Designing a minibinder against a Brachyspira ankyrin repeat protein

The target is an ankyrin repeat-containing protein from Brachyspira, possibly a single domain of it.

Target sequence: MKLNNKIFLFFIVFSLLFYNSAFSKSNVELVNAAENGDIKKVRELLRGGANINEQDSKGDNALIKASENGHLKVIELLVQYRCSLNLQNKDGRTAISKASENGHVNVVRLLIDAGAKVNLKDRKDKTALTYASEEKHKNVISLLKAAGGK

Starting binder sequence: MELTPYVVKRLKEIQDEFARQNGLEPGVPLTDEEFDQFVESYAEDYEYDDVEEARRWLLRFRRVLAQ

The predicted pose of the binder on its target:
């Protein structure tokens, strides 16, 4: 029997490739769940092996979208799973830059404490501190300066 | 899930807040009964469907604190 080991192995490889394709669609689901603050869905997808650092068409990952929207408990879960803290989307924005622009002081504190780089510049040559200053988020400005923000 | 120094610090802060909310001394090791109560509170706050998943995670944290 065998019809034969090459054909069987080929179907196994195709099944794995199809699984990875479905898994990549599931990783876009991770970014969407993180944007919505849906910690149950985020946990489900991470347990299912979702690529925590996968980026959507704008280059946003789950951490960037959760940080932009202030979803602290989702961010804590992502950090527990060792997400990359310093990924830059296609505009060069990071999670801390997005959280700083939107005044999410508790997220900025969390990201600093977790070791996020605070001085990465985006494509407009702006840092997290630049955005916090433009938006006049005083508590964020203070946190970033204390962490060496420029 | 990993117990980095940052994650341990955060879990300590969460446990200390639980202690304060329940009339317990922060920083003092929880009894087994108090730990069970902490697990339930944590699982609720982090929306665990399976409380035993939260317990397994927090047991790892508890063992790190005991070292």
């Amino acid at each position: 029997m065998k019809l034969n080991n090459k054909i069987f192995l080929f179907f196994i490889v195709f099944s794995l490739l199809f699984y990875n394709s479905a898994f990549s669609k599931s990783n876009v689901e991770l970014v969407n769940a993180a944007e919505n603050g849906d910690i149950k869905k985020v946990r489900e997808l991470l347990r299912g092996g979702a690529n925590i650092n996968e980026q959507d068409s704008k280059g946003d990952n789950a951490l960037i979208k959760a940080s932009e929207n202030g979803h602290l408990k989702v961010i804590e879960l992502l950090v527990q799973y060792r997400c990359s803290l310093n990924l830059q989307n296609k505009d060069g924005r990071t999670a801390i830059s997005k959280a700083s622009e939107n005044g999410h002081v508790n997220v900025v504190r969390l990201l600093i404490d977790a070791g996020a780089k605070v001085n990465l510049k985006d494509r407009k040559d702006k840092t997290a501190l630049t955005y916090a200053s433009e938006e006049k988020h005083k508590n964020v400005i203070s946190l970033l300066k204390a962490a060496g923000g420029k | 899930m990993e117990l980095t120094p940052y994650v341990v610090k955060r879990l300590k802060e969460i446990q200390d807040e639980f202690a304060r909310q329940n009339g317990l001394e922060p920083g003092v090791p929880l009894t087994d009964e108090e730990f069970d109560q902490f697990v339930e509170s944590y699982a609720e706050d982090y929306e665990y469907d399976d409380v035993e998943e939260a317990r397994r995670w927090l047991l790892r944290f508890r063992r790190v604190l005991a070292q």

All structures and binding outcomes described here are computed predictions, not measurements.

The first design, Y46I/E47Y, scores far below the starting binder, which stays the parent. In the parent, Y46 at the end of helix 2 lies against the target's I39, K73 and E76 and hydrogen bonds to E76, while the binder's E47 touches I39 and K40. Isoleucine cannot make that side-chain hydrogen bond, and tyrosine at 47 removes an acid beside a lysine. The variant has no reliable modelled pose, and either edit could be responsible.

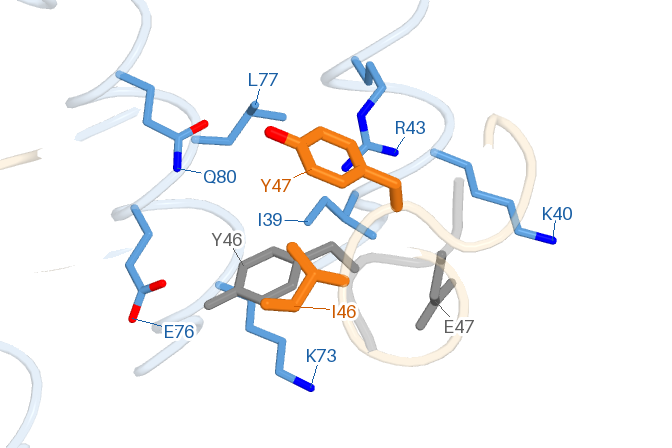
Y46I/E47Y overlaid on the parent's pose near the target's I39, K40, K73 and E76, with old side chains in gray, new ones in orange and target residues in blue. The close-ups each come from a single predicted structure, whose polar contacts are dashed; only those that persist from model to model count as bonds in the text.

Y48F/W57Q is expected to hurt binding greatly and is dropped. The binder's loop residue Y48 rests against the target's R43, and W57 in helix 3 against the target's Q80. Phenylalanine keeps the ring but lacks the hydroxyl, while glutamine gives up a broad aromatic surface. No dependable complex is predicted, and the two losses cannot be separated.

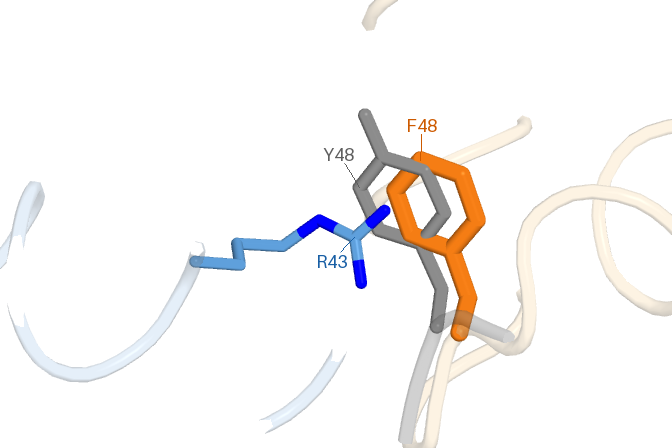
Y48F beside the target's R43.

With M1Q/E2Y, predicted affinity is higher, and this design becomes the parent. At the binder's N terminus, Q1 hydrogen bonds to the target's Q80, which methionine only leaned on, and still touches Y81. Y2 keeps the backbone hydrogen bond to Q80 and lies against the target's Y81 and R82. The salt bridge from E2 to R82 is gone, as is the binder's T4 contact with R82, so the new hydrogen bond and aromatic packing may together outweigh those losses.

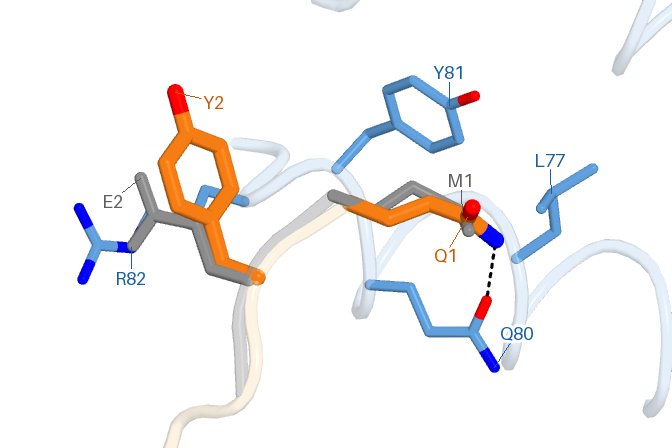
M1Q/E2Y with the target's Q80, Y81 and R82.

Q1M/Y48T scores far below the new parent and is not kept. Methionine cannot repeat the side-chain hydrogen bond from Q1 to the target's Q80, and threonine offers the target's R43 much less surface than tyrosine. The model cannot place this binder with confidence. Since the starting binder docks with M1, suspicion falls more on Y48T.

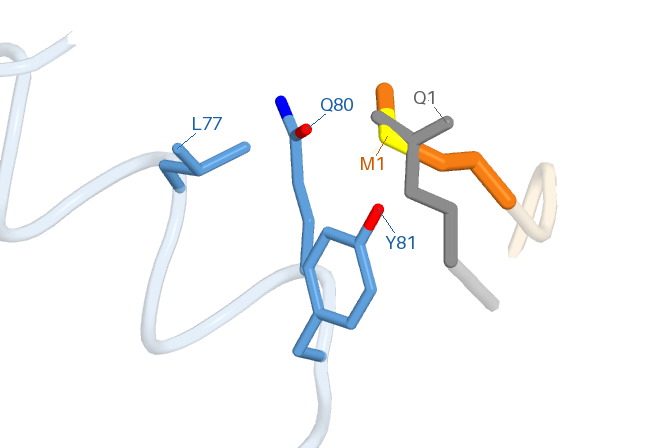
Q1M near the target's Q80 and Y81.

E47A alone lowers predicted affinity, so the parent stands. The glutamate, in the loop after helix 2, lies against the target's I39 and K40. Alanine loses those contacts, though its backbone hydrogen bonds to the target's R43 and the binder's Y42 gains a hydrogen bond to Q80. The longer, acidic side chain probably fits better beside the isoleucine and lysine.

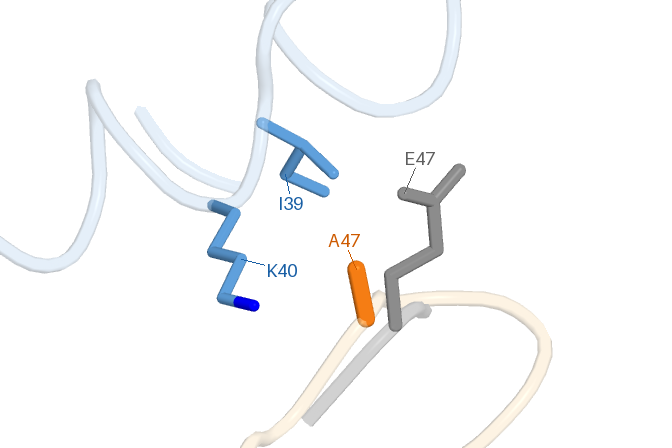
E47A next to the target's I39 and K40.

Y6M is expected to help and is carried forward. In helix 1, Y6 sits against the target's V79, L110, D113 and A114. Methionine keeps these contacts except for L110. The binder's E13 gains a salt bridge to the target's R109, although the binder's R10 also comes close to that positive charge. A slimmer, more flexible side chain may let the helix settle more comfortably on this partly nonpolar patch.

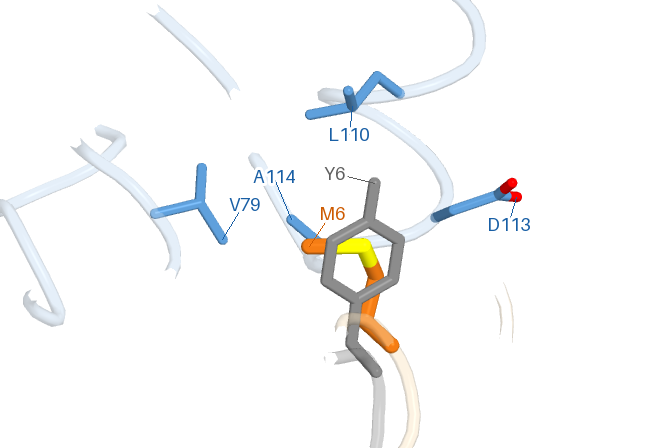
Y6M among the target's V79, L110, D113 and A114.

Predicted affinity falls sharply with R10W, which is discarded. R10, a turn further along helix 1, lies against the target's E76 and forms a salt bridge with it. Tryptophan is bulky and uncharged, and the variant has no trustworthy pose. Removing the repulsion with the target's R109 apparently does not make up for losing the charge pair.

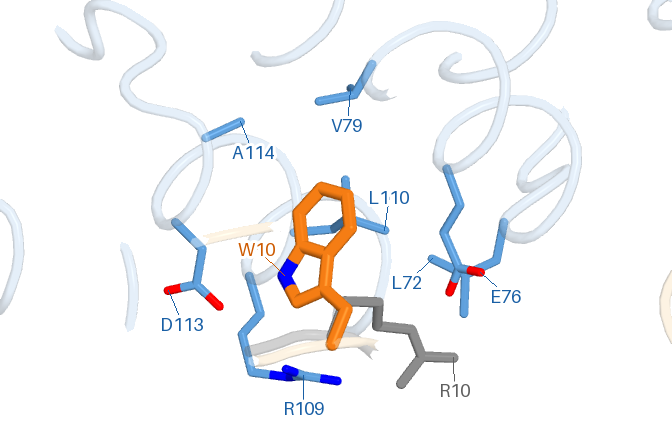
R10W near the target's L72, E76 and R109.

Y48G also scores far below the parent and is set aside. Glycine removes the side chain that covers the target's R43 and makes the loop more flexible, and no reliable complex emerges. This edit comes alone, so position 48 itself matters, plausibly because an aromatic ring makes a good partner for arginine's flat, charged end.

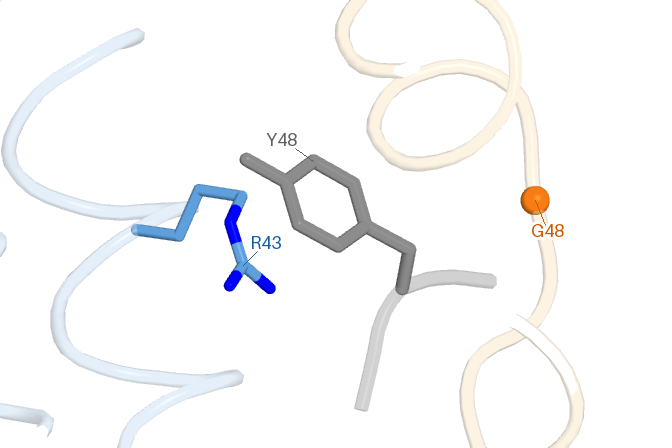
Y48G superimposed on the parent's pose by the target's R43.

For D45N/E53Q, predicted affinity is much lower, and the parent is unchanged. The binder's D45 in helix 2 makes a backbone hydrogen bond to the target's K73, and E53 in helix 3 forms a salt bridge with the target's R47. Both edits swap an acid for an amide of similar shape, yet the binder no longer docks convincingly. This suggests that negative charge matters here, without showing at which position.

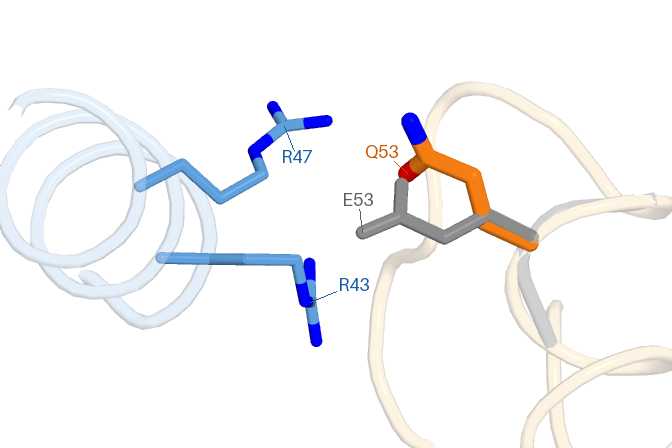
E53Q, placed on the parent's pose, with the target's R43 and R47.

Y48E is expected to hurt a great deal and is not adopted. A glutamate could in principle pair with the target's R43, but the prediction gives no dependable pose. As with glycine, the likely cost is the missing tyrosine ring, for which an opposite charge seems no substitute.

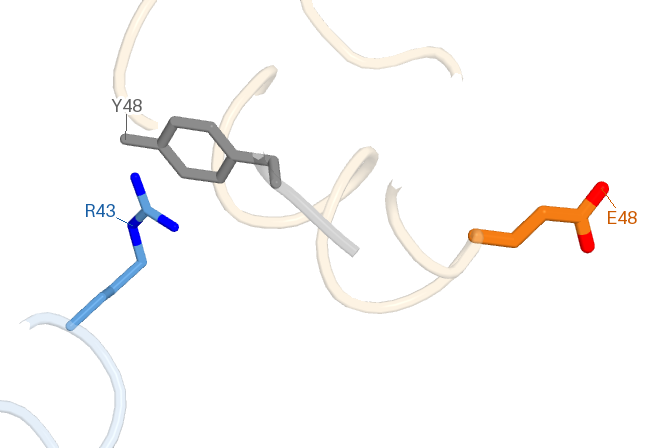
Y48E laid over the parent's pose at the target's R43.

Q1M/D49Y scores well below the parent, which is retained. M1 touches the target's Q80 and Y81 but loses the hydrogen bond to Q80. In the loop before helix 3, the binder's D49 forms a salt bridge with the target's K40, whereas tyrosine finds no lasting contact. The binder's M6 also slips away from the target's D113. Either lost polar interaction could contribute to the drop.

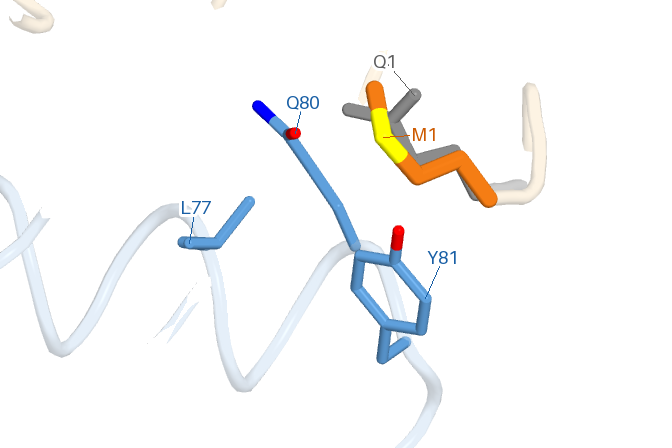
Q1M against the target's Q80 and Y81.

V7M/D49H gives a much lower predicted affinity and is dropped too. In helix 1, methionine touches the target's Q80 just as valine does. H49 makes no stable contact, so the salt bridge to the target's K40 is lost again, and the binder's R10 and E13 no longer sit close to the target's R109. The missing acid at 49 is a plausible cause, though V7M cannot be cleared.

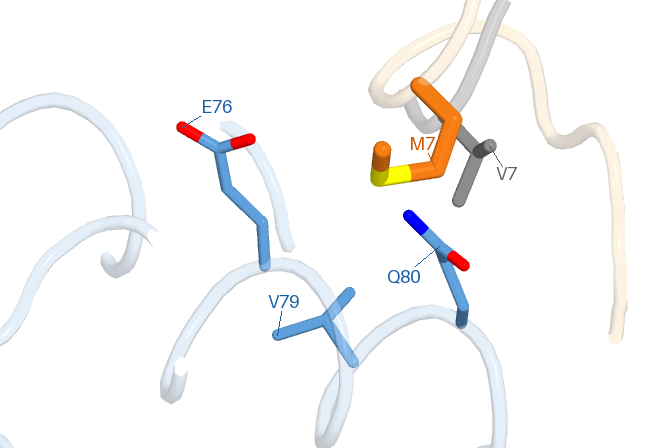
V7M with the target's E76, V79 and Q80.

R10N is expected to hurt considerably, and the parent keeps its arginine. Asparagine still touches the target's E76 but cannot form a salt bridge with it, and the binder's E13 loses its pairing with the target's R109. A small polar residue and a large aromatic one both fare poorly here, which points to a need for arginine's charge and reach.

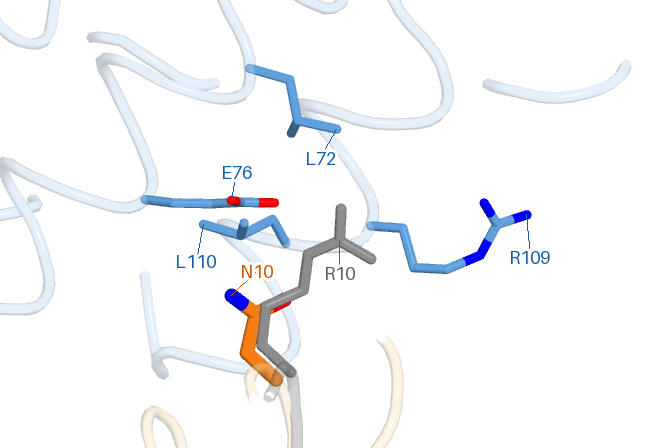
R10N beside the target's E76 and R109.

Q1P/M6A scores far above the parent and replaces it. P1 rests against the target's Q80 and Y81 without the glutamine's hydrogen bond. A6 stays on the target's D113 and A114 but no longer reaches V79. The binder's K9 now touches D113, while R10 and E13 both lose their proximity to the target's R109. Proline may stiffen the terminus, and alanine may favor the helix and let it sit closer, but neither edit is tried alone.

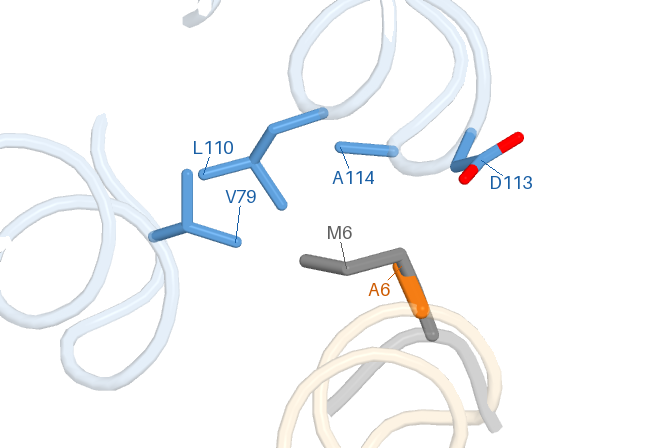
M6A facing the target's V79, L110, D113 and A114.

Against this parent, A6Q/E47D has a far lower predicted affinity and is not carried forward. Q6 touches the target's A114 but not D113, and the binder's K9 also loses D113, although Y2 gains contact with the target's Y81. The shorter D47 keeps the backbone hydrogen bond to the target's R43 but touches K40 instead of I39. A larger polar residue at 6 may displace helix 1, and leaving I39 may be costly, as E47A also suggests.

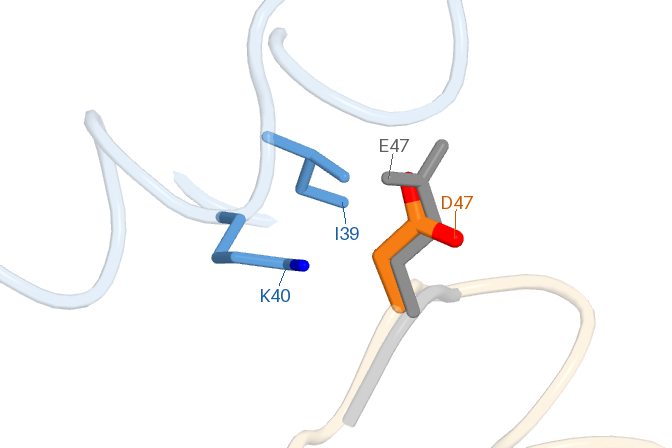
E47D by the target's I39 and K40.

Y2E/Y48E is expected to hurt badly, so both tyrosines stay. In the parent, Y2 lies on the target's R82 and Y48 on the target's R43. With acids in place of both rings, no convincing pose is found. Y48E has that effect alone, so this design says little about position 2.

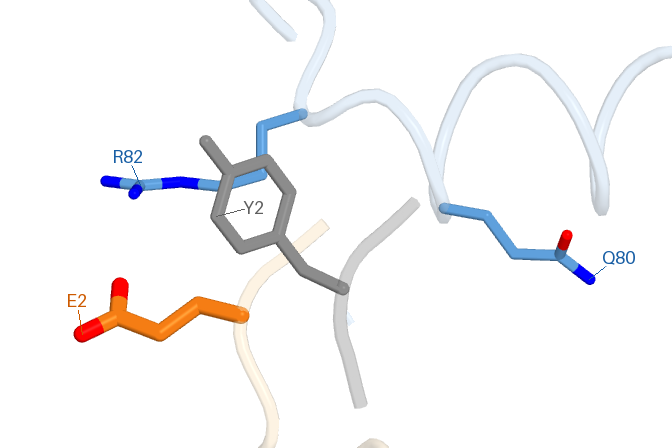
Y2E overlaid on the parent's pose near the target's Q80 and R82.

I14N/D49Q scores below the parent and is not kept. Position 14 in helix 1 only grazes the target's E76, whether it is isoleucine or asparagine. Q49 gives up the salt bridge to the target's K40 and just brushes that residue. An unfavorable approach between the binder's E13 and the target's D113 disappears, but the lost salt bridge probably weighs more. Asparagine may also weaken the helix.

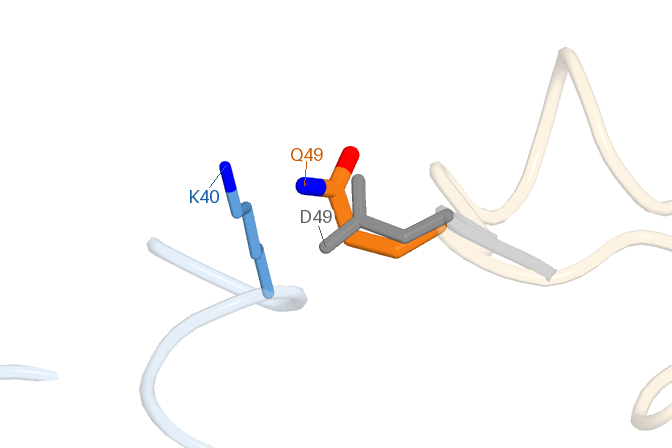
D49Q near the target's K40.

The best design overall is the one produced by Q1P/M6A, which differs from the starting binder by M1P/E2Y/Y6A. It scores far above the start, and its interface is predicted with confidence.

Final binder sequence: PYLTPAVVKRLKEIQDEFARQNGLEPGVPLTDEEFDQFVESYAEDYEYDDVEEARRWLLRFRRVLAQ

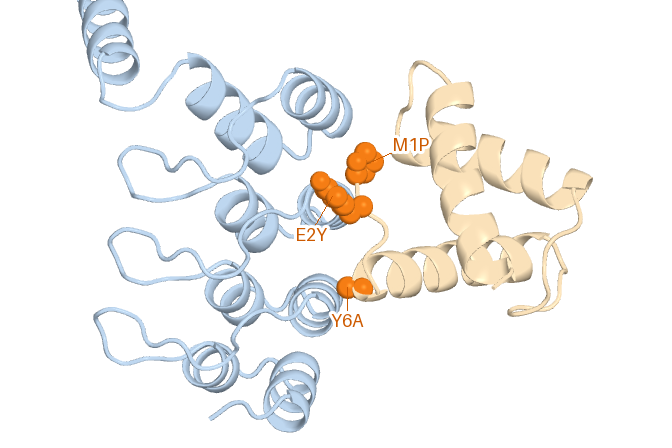
The whole final complex, with the target in pale blue, the binder in pale orange and the side chains that differ from the start as orange spheres.

The predictions favor a binder that meets this target's charged residues with a mix of opposite charges and aromatic rings. Single edits support tyrosine at binder position 48 against the target's R43, arginine at 10 paired with the target's E76, and glutamate at 47 lying on the target's I39. Paired edits suggest, less directly, keeping the binder's acids D45, D49 and E53 opposite the target's K73, K40 and R47. They also suggest keeping the binder's Y46 among the target's I39, K73 and E76, and its W57 on the target's Q80.

The predicted gains all come near the binder's N terminus. The favored combination has proline at 1 and tyrosine at 2 along the target's Q80, Y81 and R82, and alanine at 6 against the target's D113 and A114, with the binder's K9 forming a salt bridge to D113. The predictions argue against replacing the binder's Y48 or R10, shortening E47 or neutralizing its interface acids, and at position 6 they favor a compact nonpolar side chain over a bulky or polar one.